# Changing a minibinder against TusA, one residue at a time

The target is the sulfurtransferase TusA from Alphaproteobacteria.

Target sequence: MINKIHELDLLGLKCPLPVLRANKKLKEFNKNEVVHILVNDPAAPEDFKTFCETKKYKLISTKKNADHTIITIKT

Starting binder: SISSRSDRRWLRLVLRRFKRLIRQGEVTPEEMIDDIVEAFGNKAARIVRLLRRAVDDRREFIRVIDRLIRILERNQ

Co-folded model of the target and the binder:
């Protein structure tokens, strides 16, 4: 079974705005879909960790590049 | 209403982040209220009422945020 993969571009947003925007958008998705979230506020990984624990999403990975971070979650 | 321990922890984090943005002039009190209403809906109705009372006074608004953080910490 192939799960849908989504990308959310949240670059330029300062925390807590990335996690609040993601919360709104993720309500549109079905369970077991993968979401790549692009952020550059260094506080965003902590915010998404707390958010995933609260909303029962699975935090798959956090990958830091030179310019931004990709946070991957499963709904 | 915000009753679970994890919901209170998440809301405390959100409030601390917004406090920084309000202090830095990056977000207005009105913008913060709109974002909280969008994210939390009726769960945050009491919090929103308190914040709205101070919306025109930035220093008082920050004091209300601090009071809300303390209330949420005590209910852990």
């Amino acid at each position: 079974m192939i799960n849908k993969i989504h990308e959310l571009d949240l670059l330029g947003l300062k925390c807590p705005l990335p996690v609040l925007r993601a919360n709104k958008k993720l309500k549109e998705f079905n369970k077991n879909e993968v979401v790549h979230i692009l952020v550059n506020d260094p506080a965003a990984p902590e915010d998404f960790k707390t958010f995933c624990e609260t909303k029962k999403y699975k935090l798959i990975s956090t990958k830091k590049n030179a310019d931004h971070t990709i946070i991957t979650i499963k709904t | 209403s915000i009753s679970s321990r994890s919901d209170r922890r998440w809301l405390r984090l959100v409030l601390r982040r917004f406090k920084r943005l309000i202090r830095q002039g990056e977000v207005t009190p009105e913008e913060m209220i709109d974002d909280i209403v969008e994210a939390f809906g009726n769960k945050a109705a009491r919090i929103v009422r308190l914040l709205r009372r101070a919306v025109d006074d930035r220093r008082e608004f920050i004091r209300v945020i601090d009071r809300l953080i303390r209330i949420l910490e005590r209910n852990q």

All structures and binding outcomes here come from computational prediction, and none has been measured.

## L13M

Leu13, in the binder's first helix, rests against the target's Asp47, and this mutant swaps it for methionine. The predicted effect of L13M on binding is neutral, so the starting design remains the parent, the best design so far and the base for the next change.

Met13 keeps the Asp47 contact and reaches the target's Thr50, which the binder's Trp10 stops touching. The binder's Ala39 also meets the target's Leu20. One hydrophobic side chain seems to serve about as well as the other.

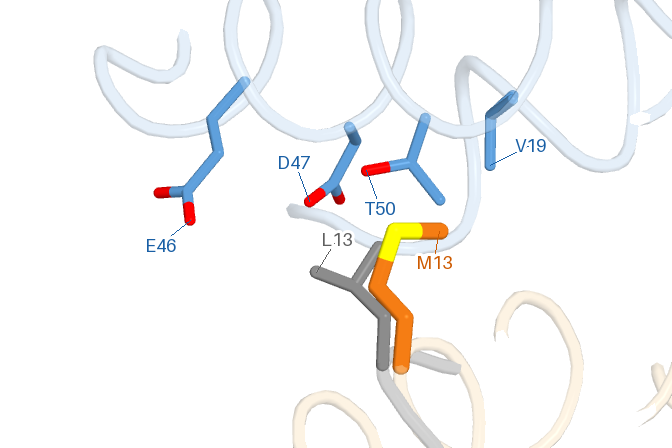
L13M, with the old side chain in gray, the new one in orange and the target's Val19, Glu46, Asp47 and Thr50 in blue. Dashes in these pictures mark polar contacts in a single prediction; the text counts only contacts that most of the models share.

## R17Q

Arg17, a turn further along the helix, lies against the target's Cys15 and Pro16 and forms salt bridges with its Glu46 and Asp47. When it becomes glutamine, predicted binding suffers badly, and the parent stays.

Gln17 still touches Cys15 and Pro16, but has a hydrogen bond to Asp47 in place of the salt bridges. The lost charge need not be the cause. A polar amide may simply sit poorly against this target loop, though the contacts don't settle the question.

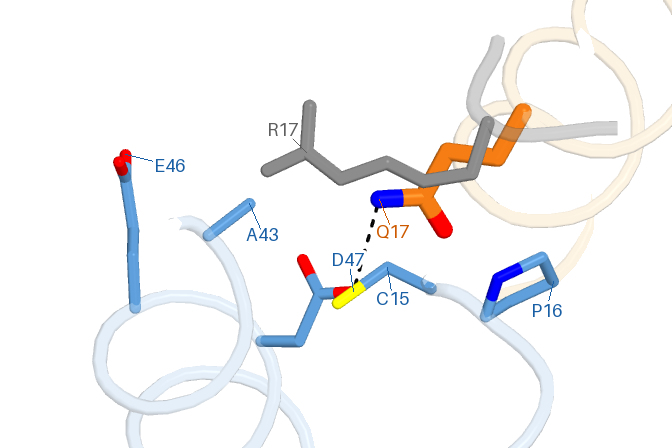
R17Q beside the target's Cys15, Pro16, Glu46 and Asp47.

## E38V

In the binder's second helix, Glu38 leans on the target's Lys24 and pairs with its charge. With E38V applied, binding is expected to be reduced, so the change is dropped.

Val38 hardly reaches Lys24. Contacts also shift elsewhere: the binder's Asp7 gains a salt bridge to the target's Lys55, while the binder's Ser6 loses a backbone hydrogen bond to the target's Thr54. Valine branches at its beta carbon, next to the backbone, and may suit this helical position less well than a long, polar side chain does.

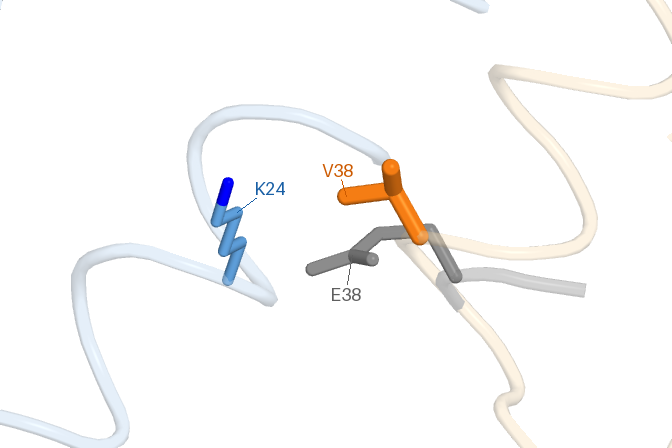
E38V and the target's Lys24.

## E38T

The same binder glutamate, partner to the target's Lys24, now becomes threonine. The modelled consequence for complex formation is a loss, and Glu38 stays.

Thr38 also only grazes Lys24. New contacts from the binder's Asp35, Ala39 and Phe40 to the target's Leu17 and Leu20 patch don't make up the difference. Threonine is polar but shaped like valine, which suggests that the short, branched shape is the shared problem.

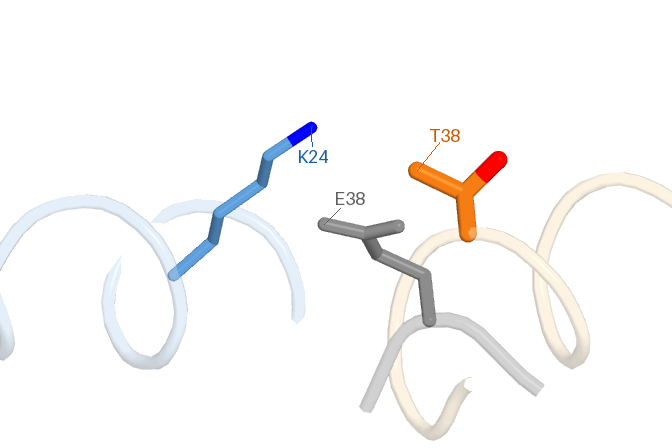
E38T and the target's Lys24.

## R17G

This mutant replaces the binder's Arg17 with glycine, removing the side chain that touches the target's Cys15 and Pro16 and pairs with its Glu46 and Asp47. In terms of predicted binding, R17G makes the binder superior to the parent, and it is carried forward.

Gly17 makes almost no contact, but the binder's Leu21 now reaches the target's Leu17, and the binder's Trp10 trades the target's Thr50 for Val19. Removing the side chain may let the helix settle against hydrophobic surface. That would fit the glutamine result too, since glutamine gives up the salt bridges while keeping much of the bulk.

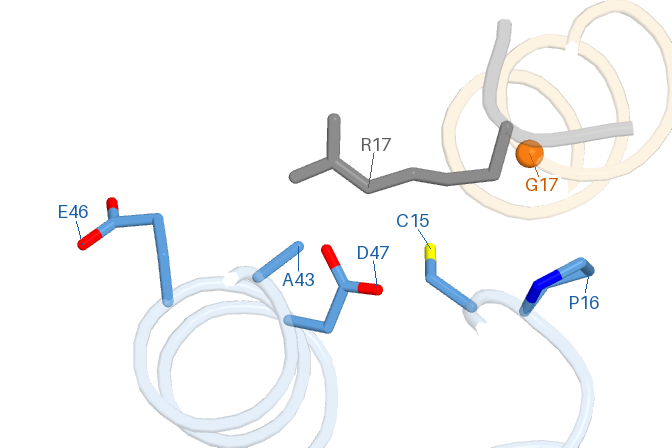
R17G beside the target's Cys15, Pro16, Glu46 and Asp47.

## W10M

Trp10, in the binder's first helix, spans the target's Val19, Leu20, Asn23, Phe51, Thr54 and Lys55. Here it becomes methionine. The computed outcome for engagement of the target is a loss, so the R17G parent stands.

Met10 holds on to only Val19 and Phe51. A thin, flexible chain probably cannot fill the space between the target's helices that a broad indole ring covers.

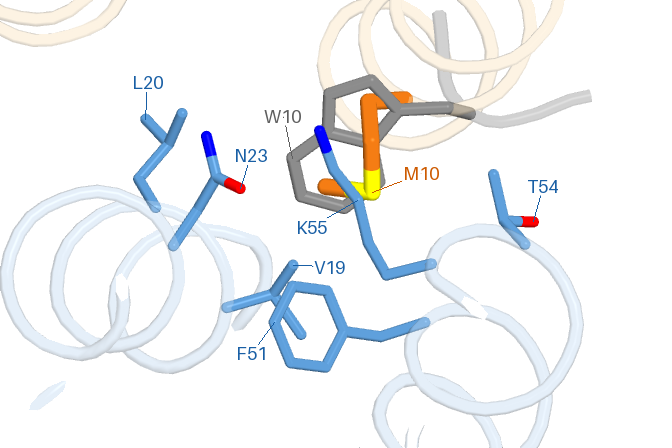
W10M among the target's Val19, Leu20, Asn23, Phe51, Thr54 and Lys55.

## A39T

Ala39, in the binder's second helix, only brushes the target's Leu20, Asn23 and Lys27. The predicted effect of changing it to threonine is favorable, and A39T joins R17G in the parent.

Thr39 sits against Leu20, which the binder's first helix also contacts. The slightly larger side chain likely closes a gap around this leucine, repaying any cost of putting a branched residue in a helix.

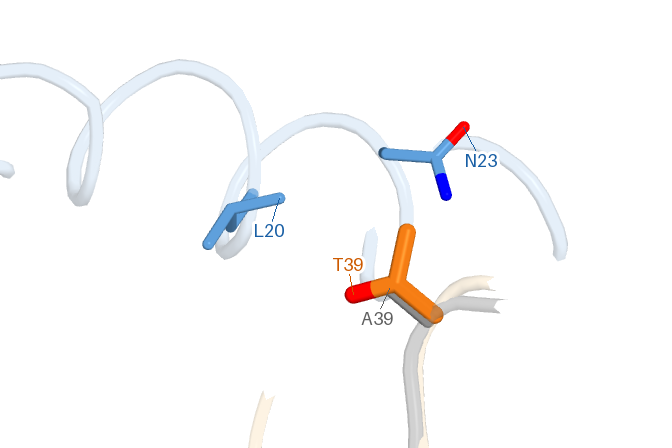
A39T next to the target's Leu20 and Asn23.

## S6D

Near the start of the binder's first helix, Ser6 touches the target's Thr54. When aspartate takes its place, modelled binding improves, and the parent becomes S6D/R17G/A39T.

Asp6 keeps the Thr54 contact and adds a salt bridge to Lys56, in a target loop. The new charge pair is the likely source of the gain, and it comes without giving up an existing contact.

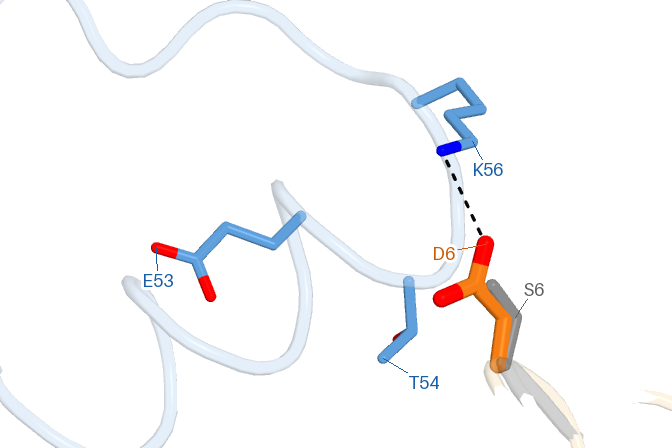
S6D with the target's Glu53, Thr54 and Lys56.

## V14M

Val14 sits midway along the binder's first helix, against the target's Leu20. With methionine in its place, binding is predicted to be sharply reduced, and the parent keeps its valine.

Met14 still touches Leu20, but the binder's Thr39 no longer does. The longer side chain may overfill a snug spot and push the second helix away from the leucine.

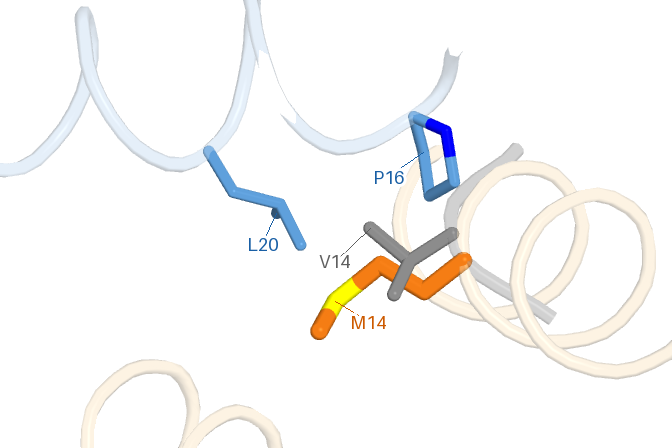
V14M near the target's Pro16 and Leu20.

## E38Q

Glutamine now replaces the binder's Glu38, keeping the shape of the residue that pairs with the target's Lys24 while removing its charge. For complex formation, the prediction shows no real difference, and the parent is unchanged.

Gln38 loses the salt bridge and scarcely touches Lys24, so that pairing looks dispensable, at least in this parent. Valine and threonine therefore more plausibly fall short through their branched shape than through their lack of charge.

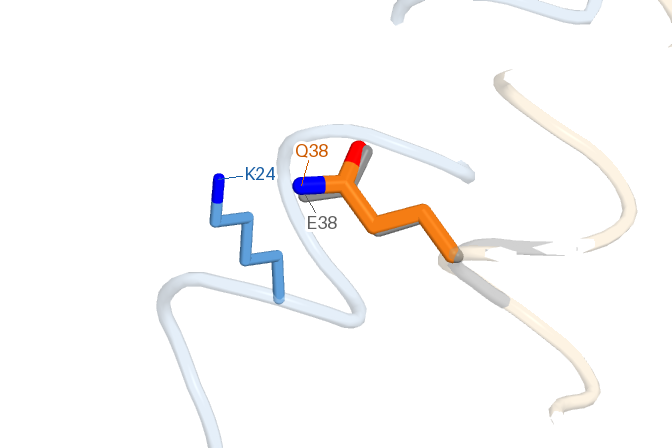
E38Q and the target's Lys24.

## R9Q

Arg9, in the binder's first helix, forms a salt bridge with the target's Glu53 and rests on its Thr54. In terms of expected binding, a glutamine here leaves the mutant on par with the parent, and it is not adopted.

Gln9 gives up the salt bridge, keeps Thr54 and picks up the target's Thr50. Either the added contact offsets the loss, or the charge pair contributes little to begin with.

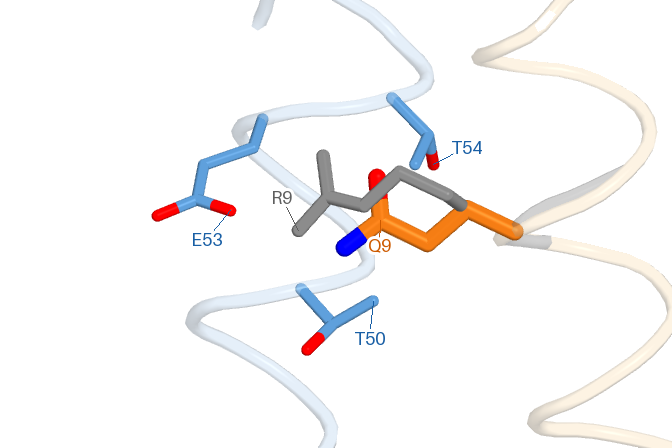
R9Q facing the target's Thr50, Glu53 and Thr54.

## R9K

The binder's Arg9, still in contact with the target's Glu53 and Thr54, next becomes lysine. The computed outcome for engagement of the target is essentially no change, so arginine stays.

Lys9 preserves both contacts and adds the target's Thr50. Lysine has the salt bridge and glutamine lacks it, yet both match the parent, so the charge probably matters little here.

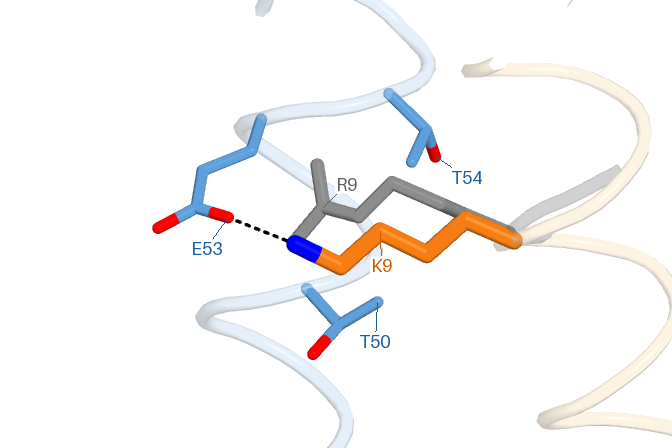
R9K facing the target's Thr50, Glu53 and Thr54.

## D35E

Asp35, in the binder's second helix, makes only glancing contact with the target's Leu17 and Leu20. Glutamate extends it by one carbon. The modelled effect of D35E on binding is neutral, and the change is left behind.

Glu35 reaches the target's Arg21 and forms a salt bridge. The attraction may be cancelled by the cost of pinning down flexible side chains and stripping away some of their water.

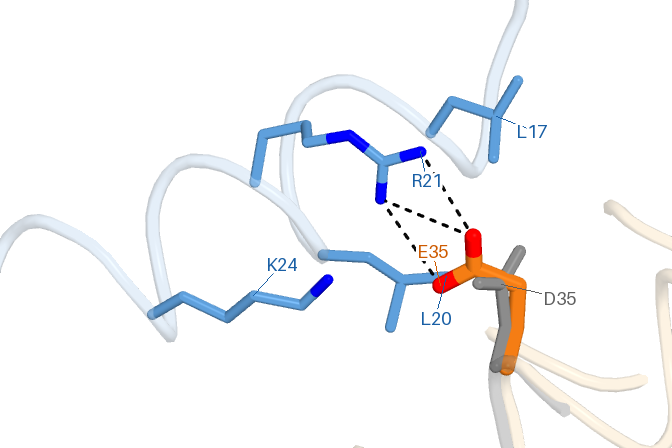
D35E with the target's Leu17, Leu20, Arg21 and Lys24.

## D6H

The binder's Asp6 touches the target's Thr54 and pairs with its Lys56. When it becomes histidine, predicted binding suffers, and aspartate is retained.

His6 keeps the Thr54 contact but makes no salt bridge. Serine and histidine both lack a negative charge and both trail aspartate, which supports the idea that this particular charge pair helps.

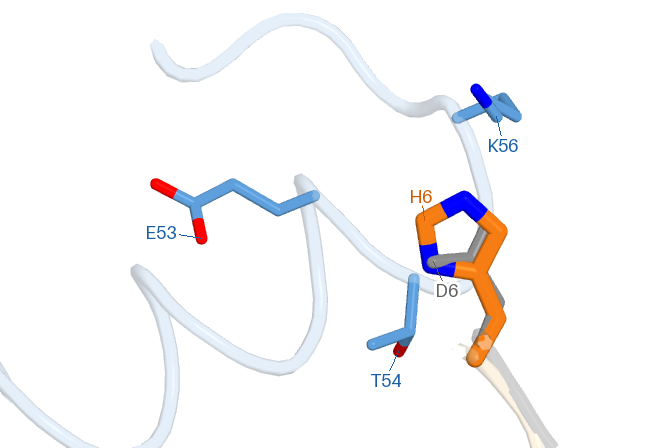
D6H with the target's Glu53, Thr54 and Lys56.

## R9Y

This mutant puts tyrosine in place of the binder's Arg9, which contacts the target's Glu53 and Thr54. With R9Y applied, binding is expected to be greatly reduced, so the parent stands.

Tyr9 touches only the target's Thr50. Losing the salt bridge is unlikely to explain the drop, since glutamine does without it. Arginine, lysine and glutamine all lie against Thr54, and a rigid, bulky ring may be unable to follow the same path.

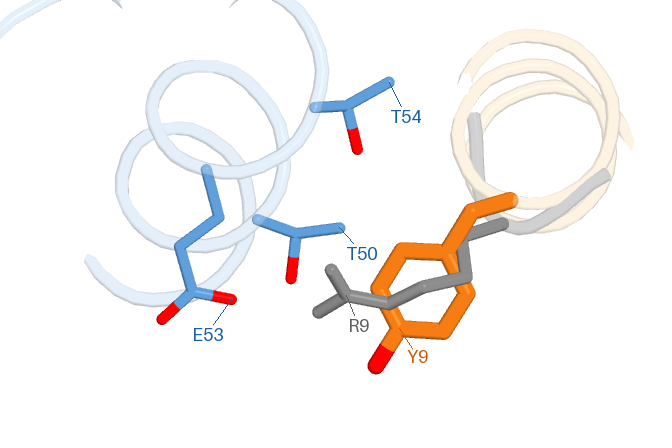
R9Y facing the target's Thr50, Glu53 and Thr54.

## L21D

Toward the end of the binder's first helix, Leu21 nestles against the target's Lys14, Pro16 and Leu17. Here it becomes aspartate. The predicted consequence for complex formation is a large loss, and leucine stays.

Asp21 only skims the target's Lys14, Cys15 and Pro16, and forms no salt bridge despite the nearby lysine. This patch appears to need a hydrophobic partner, and a short, charged side chain leaves it uncovered.

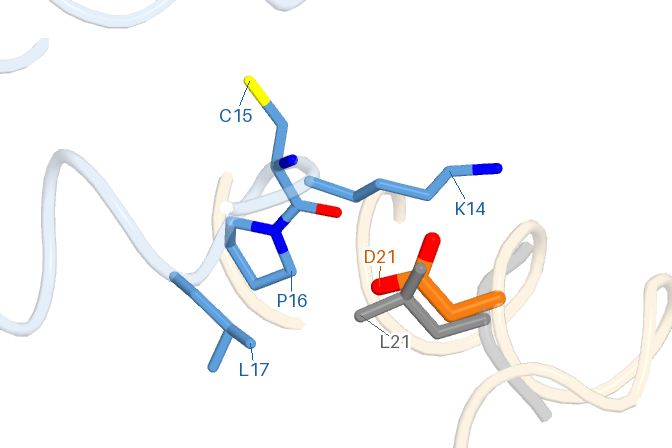
L21D beside the target's Lys14, Cys15, Pro16 and Leu17.

## What TusA wants from a binder

The best design is S6D/R17G/A39T. It is predicted to bind far better than the starting design, and its interface is modelled with confidence.

Final binder: SISSRDDRRWLRLVLRGFKRLIRQGEVTPEEMIDDIVETFGNKAARIVRLLRRAVDDRREFIRVIDRLIRILERNQ

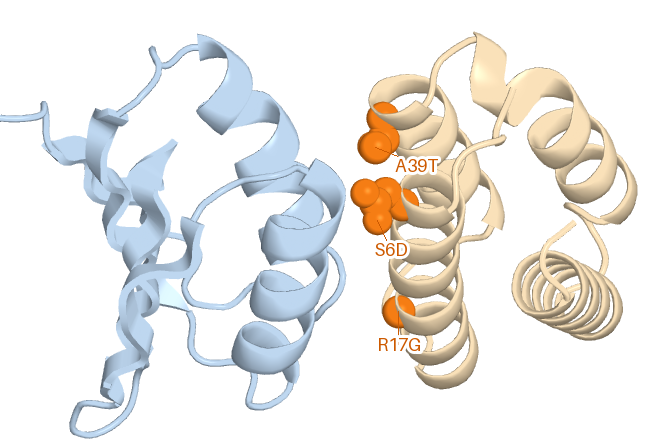
The whole final complex, with the target in pale blue, the binder in pale orange and the side chains that differ from the start as orange spheres.

The predictions favor a closely fitted hydrophobic face on the binder's first helix. That means a broad aromatic like Trp10 between the target's helices, a compact residue like Val14 on the target's Leu20, and a nonpolar one like Leu21 over the target's Pro16 and Leu17. Binder position 13 accepts leucine or methionine. Glycine does best of the residues tried at position 17, and threonine at position 39 adds to the cover around the target's Leu20. The binder's Phe18 shares that hydrophobic patch and its Glu26 pairs with the target's Lys14, but neither is tested here.

Salt bridges are favored selectively. An aspartate at binder position 6, facing the target's Lys56, appears to help, whereas charge pairs from positions 9, 35 and 38 seem to add little. Positions 9 and 38 do well with long, flexible, polar side chains, charged or not.

On the binder, the predictions argue most strongly against extra length at position 14, glutamine at 17, an aromatic ring at 9 and a short acidic residue at 21. They also disfavor a slimmer side chain at 10, histidine at 6 and beta-branched residues at 38.